# Mutating a minibinder against a YdhG-like protein

The target is a YdhG-like domain-containing protein from Chloroflexota.

Target sequence: MTDKKIFTTIDEYISTFPGEIQAVLEKVRQTIRKAAPEAAETISYGIPTFNLNGKHLVFFAGWKHHLSLHPIPAGDEVFQQELSHYKRAKGTIQFPFDKPIPYDFVEQIVTLLQRESPEKER

Starting binder: GKKEELEKLIEEFREEMKKAEKKNKNYIKLFNEFDKMMKKLVKKAKKKGLTISENLQQKLFKDFADYN

A model of the two together, with the target as the first chain:
Amino acid sequence: MTDKKIFTTIDEYISTFPGEIQAVLEKVRQTIRKAAPEAAETISYGIPTFNLNGKHLVFFAGWKHHLSLHPIPAGDEVFQQELSHYKRAKGTIQFPFDKPIPYDFVEQIVTLLQRESPEKER
Amino acid sequence: GKKEELEKLIEEFREEMKKAEKKNKNYIKLFNEFDKMMKKLVKKAKKKGLTISENLQQKLFKDFADYN
Repeated sequence: MTDKKIFTTIDEYISTFPGEIQAVLEKVRQTIRKAAPEAAETISYGIPTFNLNGKHLVFFAGWKHHLSLHPIPAGDEVFQQELSHYKRAKGTIQFPFDKPIPYDFVEQIVTLLQRESPEKER
Repeated sequence: GKKEELEKLIEEFREEMKKAEKKNKNYIKLFNEFDKMMKKLVKKAKKKGLTISENLQQKLFKDFADYN
């Protein structure tokens, strides 16, 4: 008996959700791919993960009533003002499924994560 | 026993992460620190003949990231 399935791909992970949620999660996935075309998909800590330069760039996950994105970049004051509209906890931002998902803001978050990630070789 | 040793290692991990959270308000760095600390936890457990399962790693990540 197995209480919890271990996923190895984002496709497999998304397939476990209701159909309308699958569409949302797939669009988040594609938004991240667009913003970070060099990042590689994987599963880490049981959730969808994109890796860049040997490090975790961004995680996302679906829950019963929201999706989460991790971590939150620092950004500037304008970014922080926009961020203030969403529930947050410990570097995690939540987007409720019963409201429009702000895909442009997700794209902005991923762009900032790339800029703020440490480690460029010189 | 072994169960008590595992619980002690996990508590030490949680305490170290709380210290990291107080010191570091840059979440990119904090999530990188979580990954480093998780690797250390897995290594310490292995040296003691213990296992940090994938389900436990996921729970520790969730406690750190979403649900406190």

Every structure here is computed, and every effect on binding is a prediction from the modelled interface rather than a measurement.

## E21R and F61Y

Problem: Binder E21 forms a salt bridge with target K90, while F61, in helix 3, packs on target Y45, I47 and F59. Would E21R with F61Y change predicted binding?

Solution: Yes, it becomes far weaker. R21 has no steady contact. Y61 keeps the packing and hydrogen-bonds to target H70, but the pose shifts and binder I28 leaves target L113 and E116. The charge reversal, the added hydroxyl or both may be responsible.

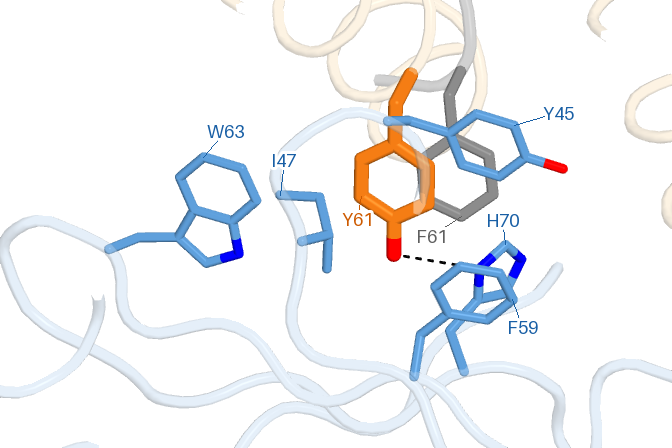
F61Y beside target Y45, I47, F59 and H70, with the old side chain gray, the new one orange and target residues blue. Each close-up shows one of several predicted models, with close polar atoms joined by dashes; the text follows the consensus of the predictions, so the two can differ.

## A65D and Y67F

Problem: The backbone of binder A65 hydrogen-bonds to target T92, and Y67 rests on target W63. Is predicted binding up, down or flat after A65D and Y67F?

Solution: Down. D65 hydrogen-bonds to target H70 and T92, but F67 has no steady contact. The new bonds may not repay the cost of confining a charge and losing the W63 packing.

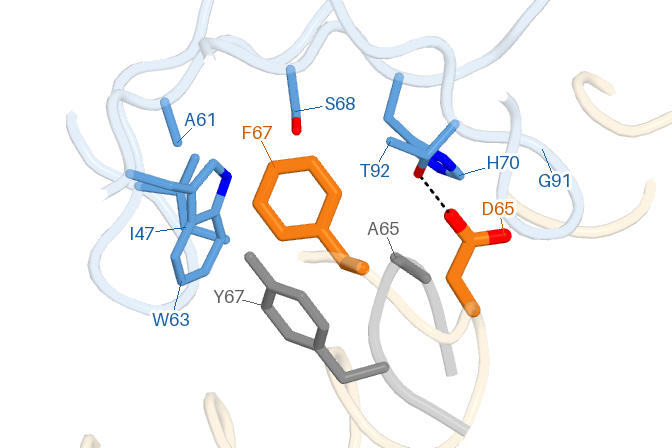
A65D and Y67F with target W63, H70 and T92.

## E21D and D66S

Problem: Binder E21 pairs with target K90, and D66 hydrogen-bonds to target T92. True or false: E21D with D66S would impair predicted recognition?

Solution: False; it holds steady, and the starting design stays. D21 keeps the salt bridge, while S66 only grazes target A89 and K90. The bond from position 66 to T92 looks dispensable.

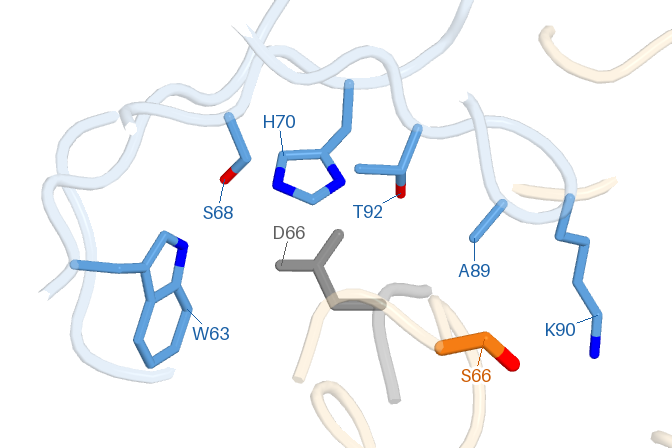
D66S near target A89, K90 and T92.

## M38I and D63Y

Problem: Binder M38 packs on target Y45, and D63 brushes target K90. What is the call on M38I with D63Y: keep, cut or indifferent?

Solution: Indifferent; predicted binding is flat, so neither is adopted. I38 still meets Y45 and Y63 remains peripheral, suggesting that another sizeable hydrophobic residue can serve at 38.

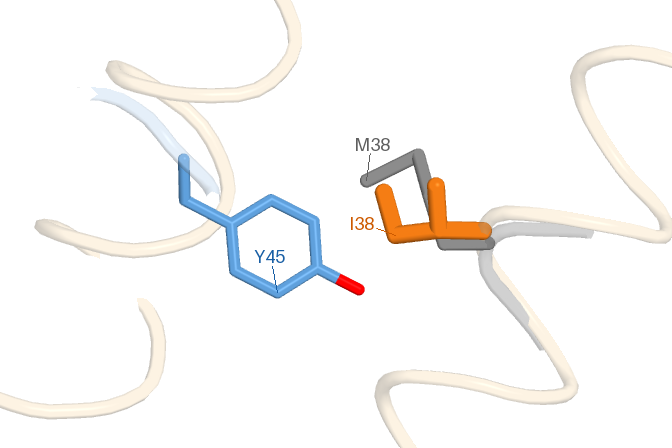
M38I against target Y45.

## N32F and Y67K

Problem: Binder N32 lightly touches target K55, H56 and P118, and Y67 lies on target W63. With N32F and Y67K, would predicted binding get stronger?

Solution: No, it weakens. F32 packs on K55, and K67 trades W63 for a backbone hydrogen bond to target K90. Both variants replacing Y67 lose that aromatic contact, which may matter here.

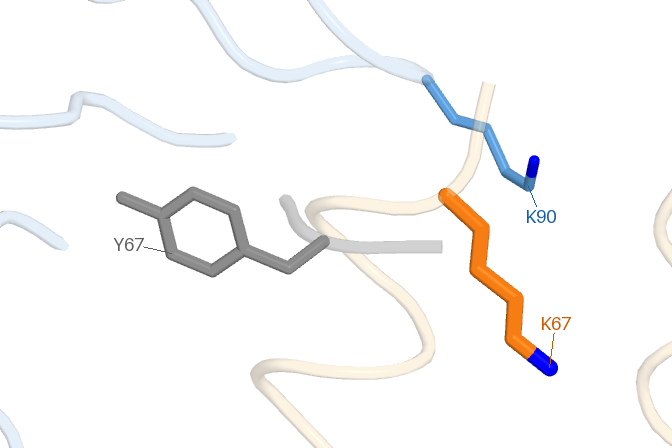
Y67K near target K90, with the old binder laid onto the new pose.

## F34W and F61V

Problem: Binder F34 packs on target Y45, and F61 spans target Y45, I47 and F59. Would F34W with F61V alter predicted binding?

Solution: Yes, it falls sharply. W34 still meets Y45, but V61 no longer reaches F59. Valine probably underfills this hydrophobic patch, though the bulkier tryptophan may also contribute.

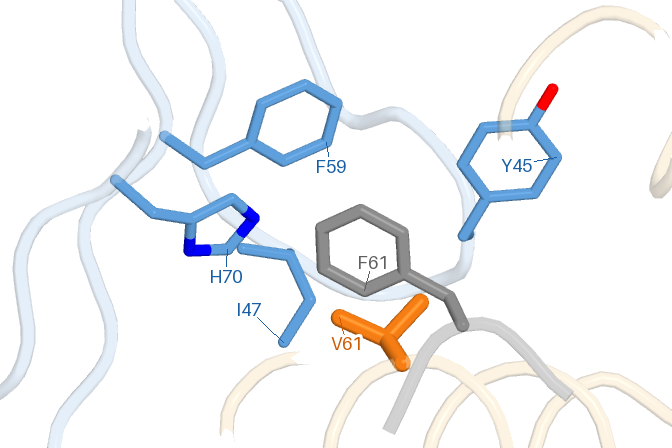
F61V with target Y45, I47 and F59.

## Y27I and F61R

Problem: Binder Y27 lies against target K90 and G91, and F61 sits on the target's Y45, I47 and F59 patch. Up, down or flat: predicted binding after Y27I and F61R?

Solution: Far down. The binder cannot be placed with confidence, so there are no new contacts to read. Putting a charged arginine on a hydrophobic patch is a plausible cause.

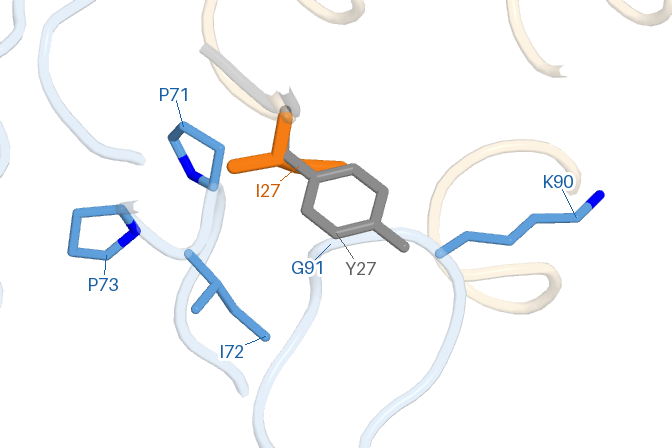
Y27I near target I72, K90 and G91, with the variant laid onto the earlier design's pose.

## N32R and K62F

Problem: Binder N32 skims target K55, H56 and P118, while K62 packs on target W63. N32R with K62F would impair predicted recognition. True?

Solution: Not true; it improves, and this variant becomes the current lead. R32 packs on K55, and F62 contacts target I47, W63 and H70. Binder Q58 and A65 also gain hydrogen bonds to the target backbone. A ring probably suits this largely nonpolar surface better than lysine, although the two mutations are not separated.

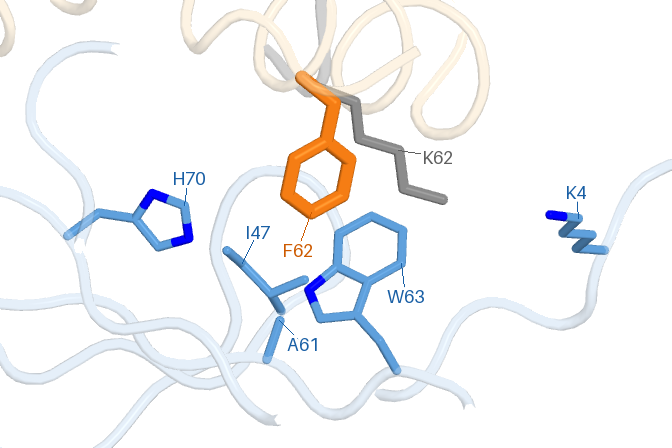
K62F among target I47, W63 and H70.

## N24E and Y27S

Problem: Binder N24, in a loop, has no steady target contact, and Y27 packs on target K90 and G91. Keep, cut or indifferent on N24E with Y27S?

Solution: Keep; predicted binding improves, and both join the current lead. E24 also lacks a steady contact. S27 packs on target I72 and hydrogen-bonds to the backbone of I72 and K90. A short hydroxyl side chain may fit closely between these target loops.

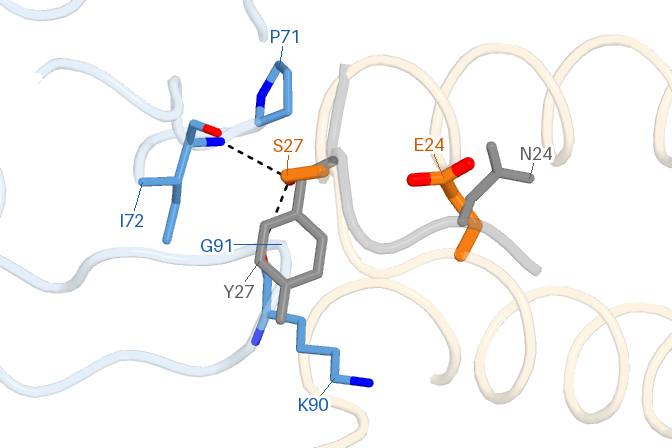
Y27S and N24E with target I72, K90 and G91.

## E21M and F31L

Problem: In the current lead, E21 packs on target K90, and F31 on target F59, H70, P71 and G91. Would E21M with F31L strengthen predicted binding?

Solution: Yes, and both are carried forward. M21 makes a backbone hydrogen bond to K90, and L31 packs on F59 and P71. Binder R32 and D35 gain hydrogen bonds to target H56, so the smaller leucine may let helix 2 settle more favorably.

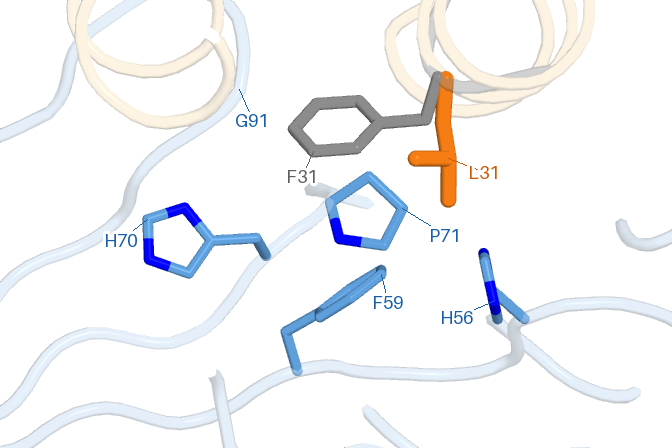
F31L with target H56, F59, H70 and P71.

## K25E and Q58F

Problem: Binder K25 sits near the like charge of target K90. Q58 hydrogen-bonds to the backbone of target G46 and packs on I47. Would K25E with Q58F shift predicted binding?

Solution: No, it is essentially unchanged, and the current lead stays. E25 forms a salt bridge with K90, and F58 packs on target I47 and W63. These gains may simply offset the lost G46 bond.

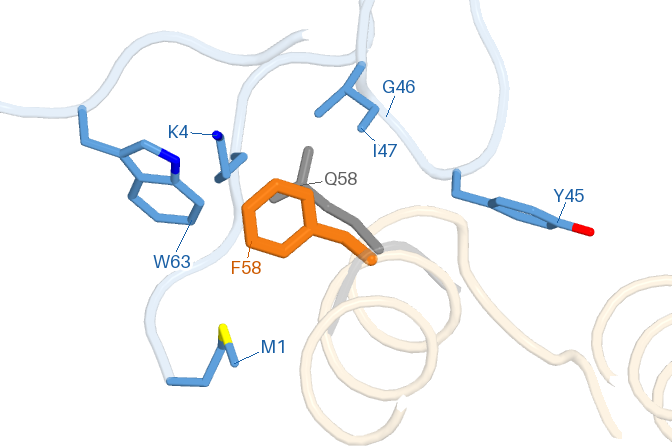
Q58F beside target G46, I47 and W63.

## F34A and Q58M

Problem: Binder F34 rests on target Y45, and Q58 engages target G46 and I47. Does predicted binding go up, down or stay flat with F34A and Q58M?

Solution: It goes a long way down. A34 has no steady contact, and M58 packs on Y45 and G46 without the hydrogen bond. Since the Q58F variant tolerates losing that bond, removing the ring at 34 is the likelier cause.

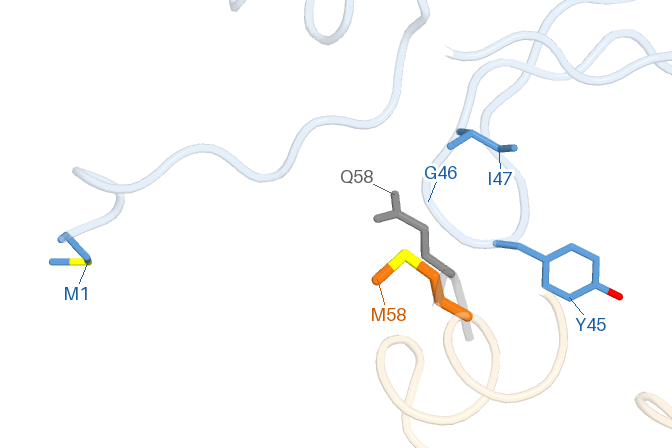
Q58M with target Y45, G46 and I47.

## L31V and E54I

Problem: Binder L31 packs on target F59 and P71, and E54 on target Y45 and G46. True or false: L31V with E54I would impair predicted recognition?

Solution: True. V31 adds contacts with target H56 and H70, while I54 moves to target I6. Binder S27 and R32 lose hydrogen bonds to the backbone of target K90 and H56, respectively, hinting that helix 2 sits less well.

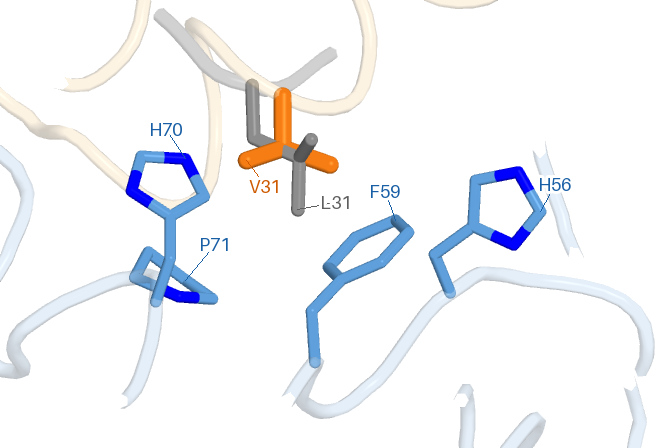
L31V with target H56, F59, H70 and P71.

## D35N and M38A

Problem: Binder D35 hydrogen-bonds to target Y45 and H56, and M38 packs on Y45. Keep, cut or indifferent on D35N with M38A?

Solution: Cut; predicted binding is far worse. N35 bonds only to Y45, which A38 still touches. Losing the carboxylate's grip on H56 and shrinking the cover over Y45 could both be costly.

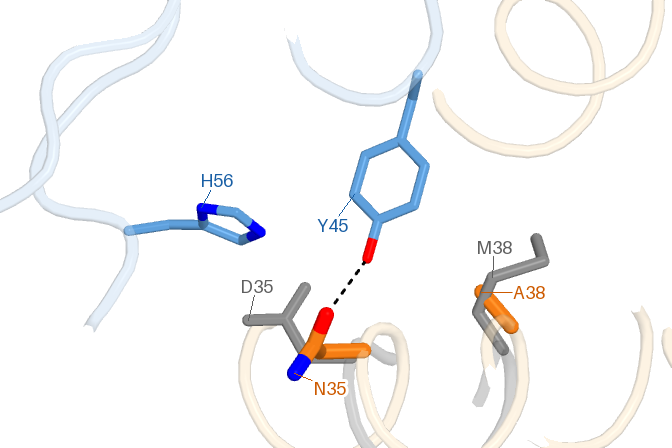
D35N and M38A beside target Y45 and H56.

## K25R and A65Y

Problem: Binder K25 is close to target K90. A65 packs on target G91 and makes backbone hydrogen bonds with G91 and T92. Would K25R with A65Y make predicted binding stronger?

Solution: No, it weakens instead. R25 has no steady contact, and Y65 packs on target H70 and K90 but loses the backbone bonds. A large side chain probably keeps the two main chains apart.

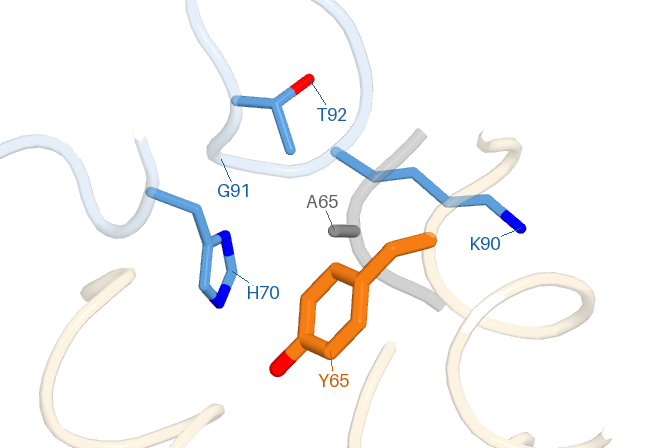
A65Y with target H70, K90, G91 and T92.

## S27L and I28V

Problem: Binder S27 bonds to the backbone of target I72 and K90, and I28 packs on target L113 and E116. Would S27L with I28V change predicted binding?

Solution: Yes, it gets weaker. L27 packs on target I72 and G91 but has no hydroxyl to make those bonds, and V28 loses L113. Either loss could explain the decline.

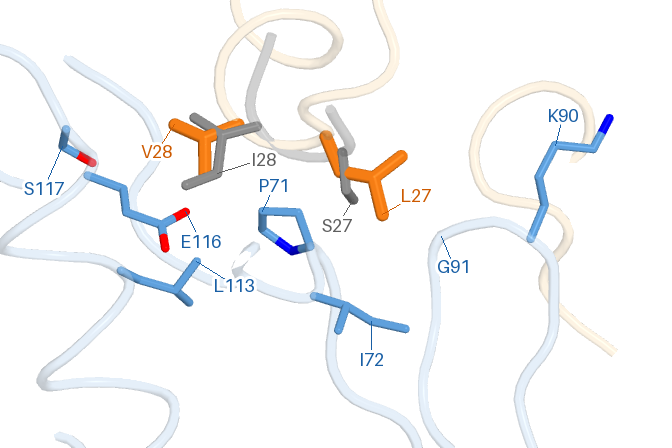
S27L and I28V with target I72, K90, L113 and E116.

## Q57H and Q58H

Problem: Binder Q57 packs on target Y45, while Q58 bonds to target G46 and touches I47. Up, down or flat: predicted binding after Q57H and Q58H?

Solution: Down. H57 stays on Y45, and H58 packs on Y45 and G46, giving up the bond and I47. Farther away, binder M21 and S27 lose their hydrogen bonds to the target, which suggests the disturbance spreads across the interface.

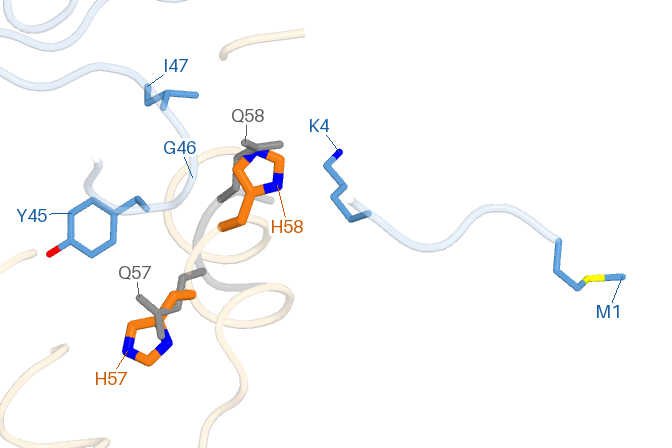
Q58H and Q57H near target Y45, G46 and I47.

## F34W and E54A

Problem: Binder F34 and E54 both pack on target Y45, and E54 also touches G46. F34W with E54A would impair predicted recognition. True?

Solution: True, and the current lead stays. W34 keeps Y45, A54 shifts to target I6, and binder D35 loses its bond to target H56. Both mutations resemble or repeat changes in other weaker variants, so the contacts do not settle which is responsible.

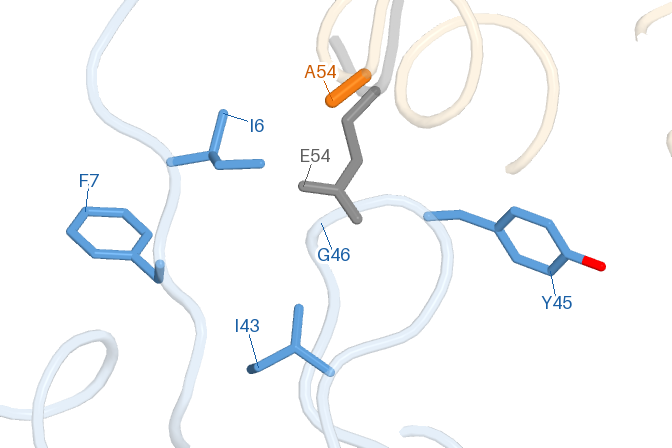
E54A with target I6, Y45 and G46.

## What this target wants

The best design carries E21M, N24E, Y27S, F31L, N32R and K62F. Its modelled interface is confident, and its predicted binding is far better than at the start.

Final binder: GKKEELEKLIEEFREEMKKAMKKEKNSIKLLREFDKMMKKLVKKAKKKGLTISENLQQKLFFDFADYN

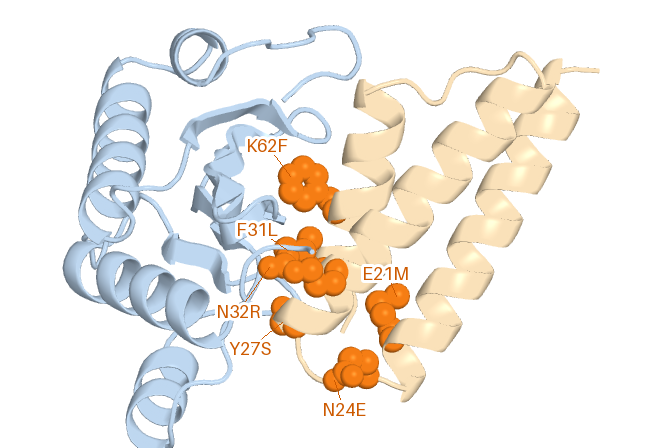
The final complex, with the target pale blue, the binder pale orange and side chains that differ from the start as orange spheres.

Every variant changes two residues, so single-position preferences are inferences. The predictions favor phenylalanines at binder 61 and 62, which together cover target Y45, I47, F59, W63 and H70. Around target Y45, they favor binder F34, a sizeable hydrophobic residue at 38, and D35, which also bonds to target H56.

Along helix 2, they favor isoleucine at 28 against target L113, leucine at 31 against target F59 and P71, and arginine at 32 reaching the backbone of target H56. Near target I72 and the K90 to T92 loop, small residues fare best: serine at binder 27 and alanine at 65, both bonding to the target backbone. Binder 58 does best when it retains contact with target I47, while 25, 63 and 66 appear more forgiving.

The predictions argue against replacing F61, cutting 34 or 38 down to alanine, enlarging 65, or removing the hydroxyl at 27. They also give little reason to chase an extra salt bridge or hydrogen bond at the expense of contacts already in place.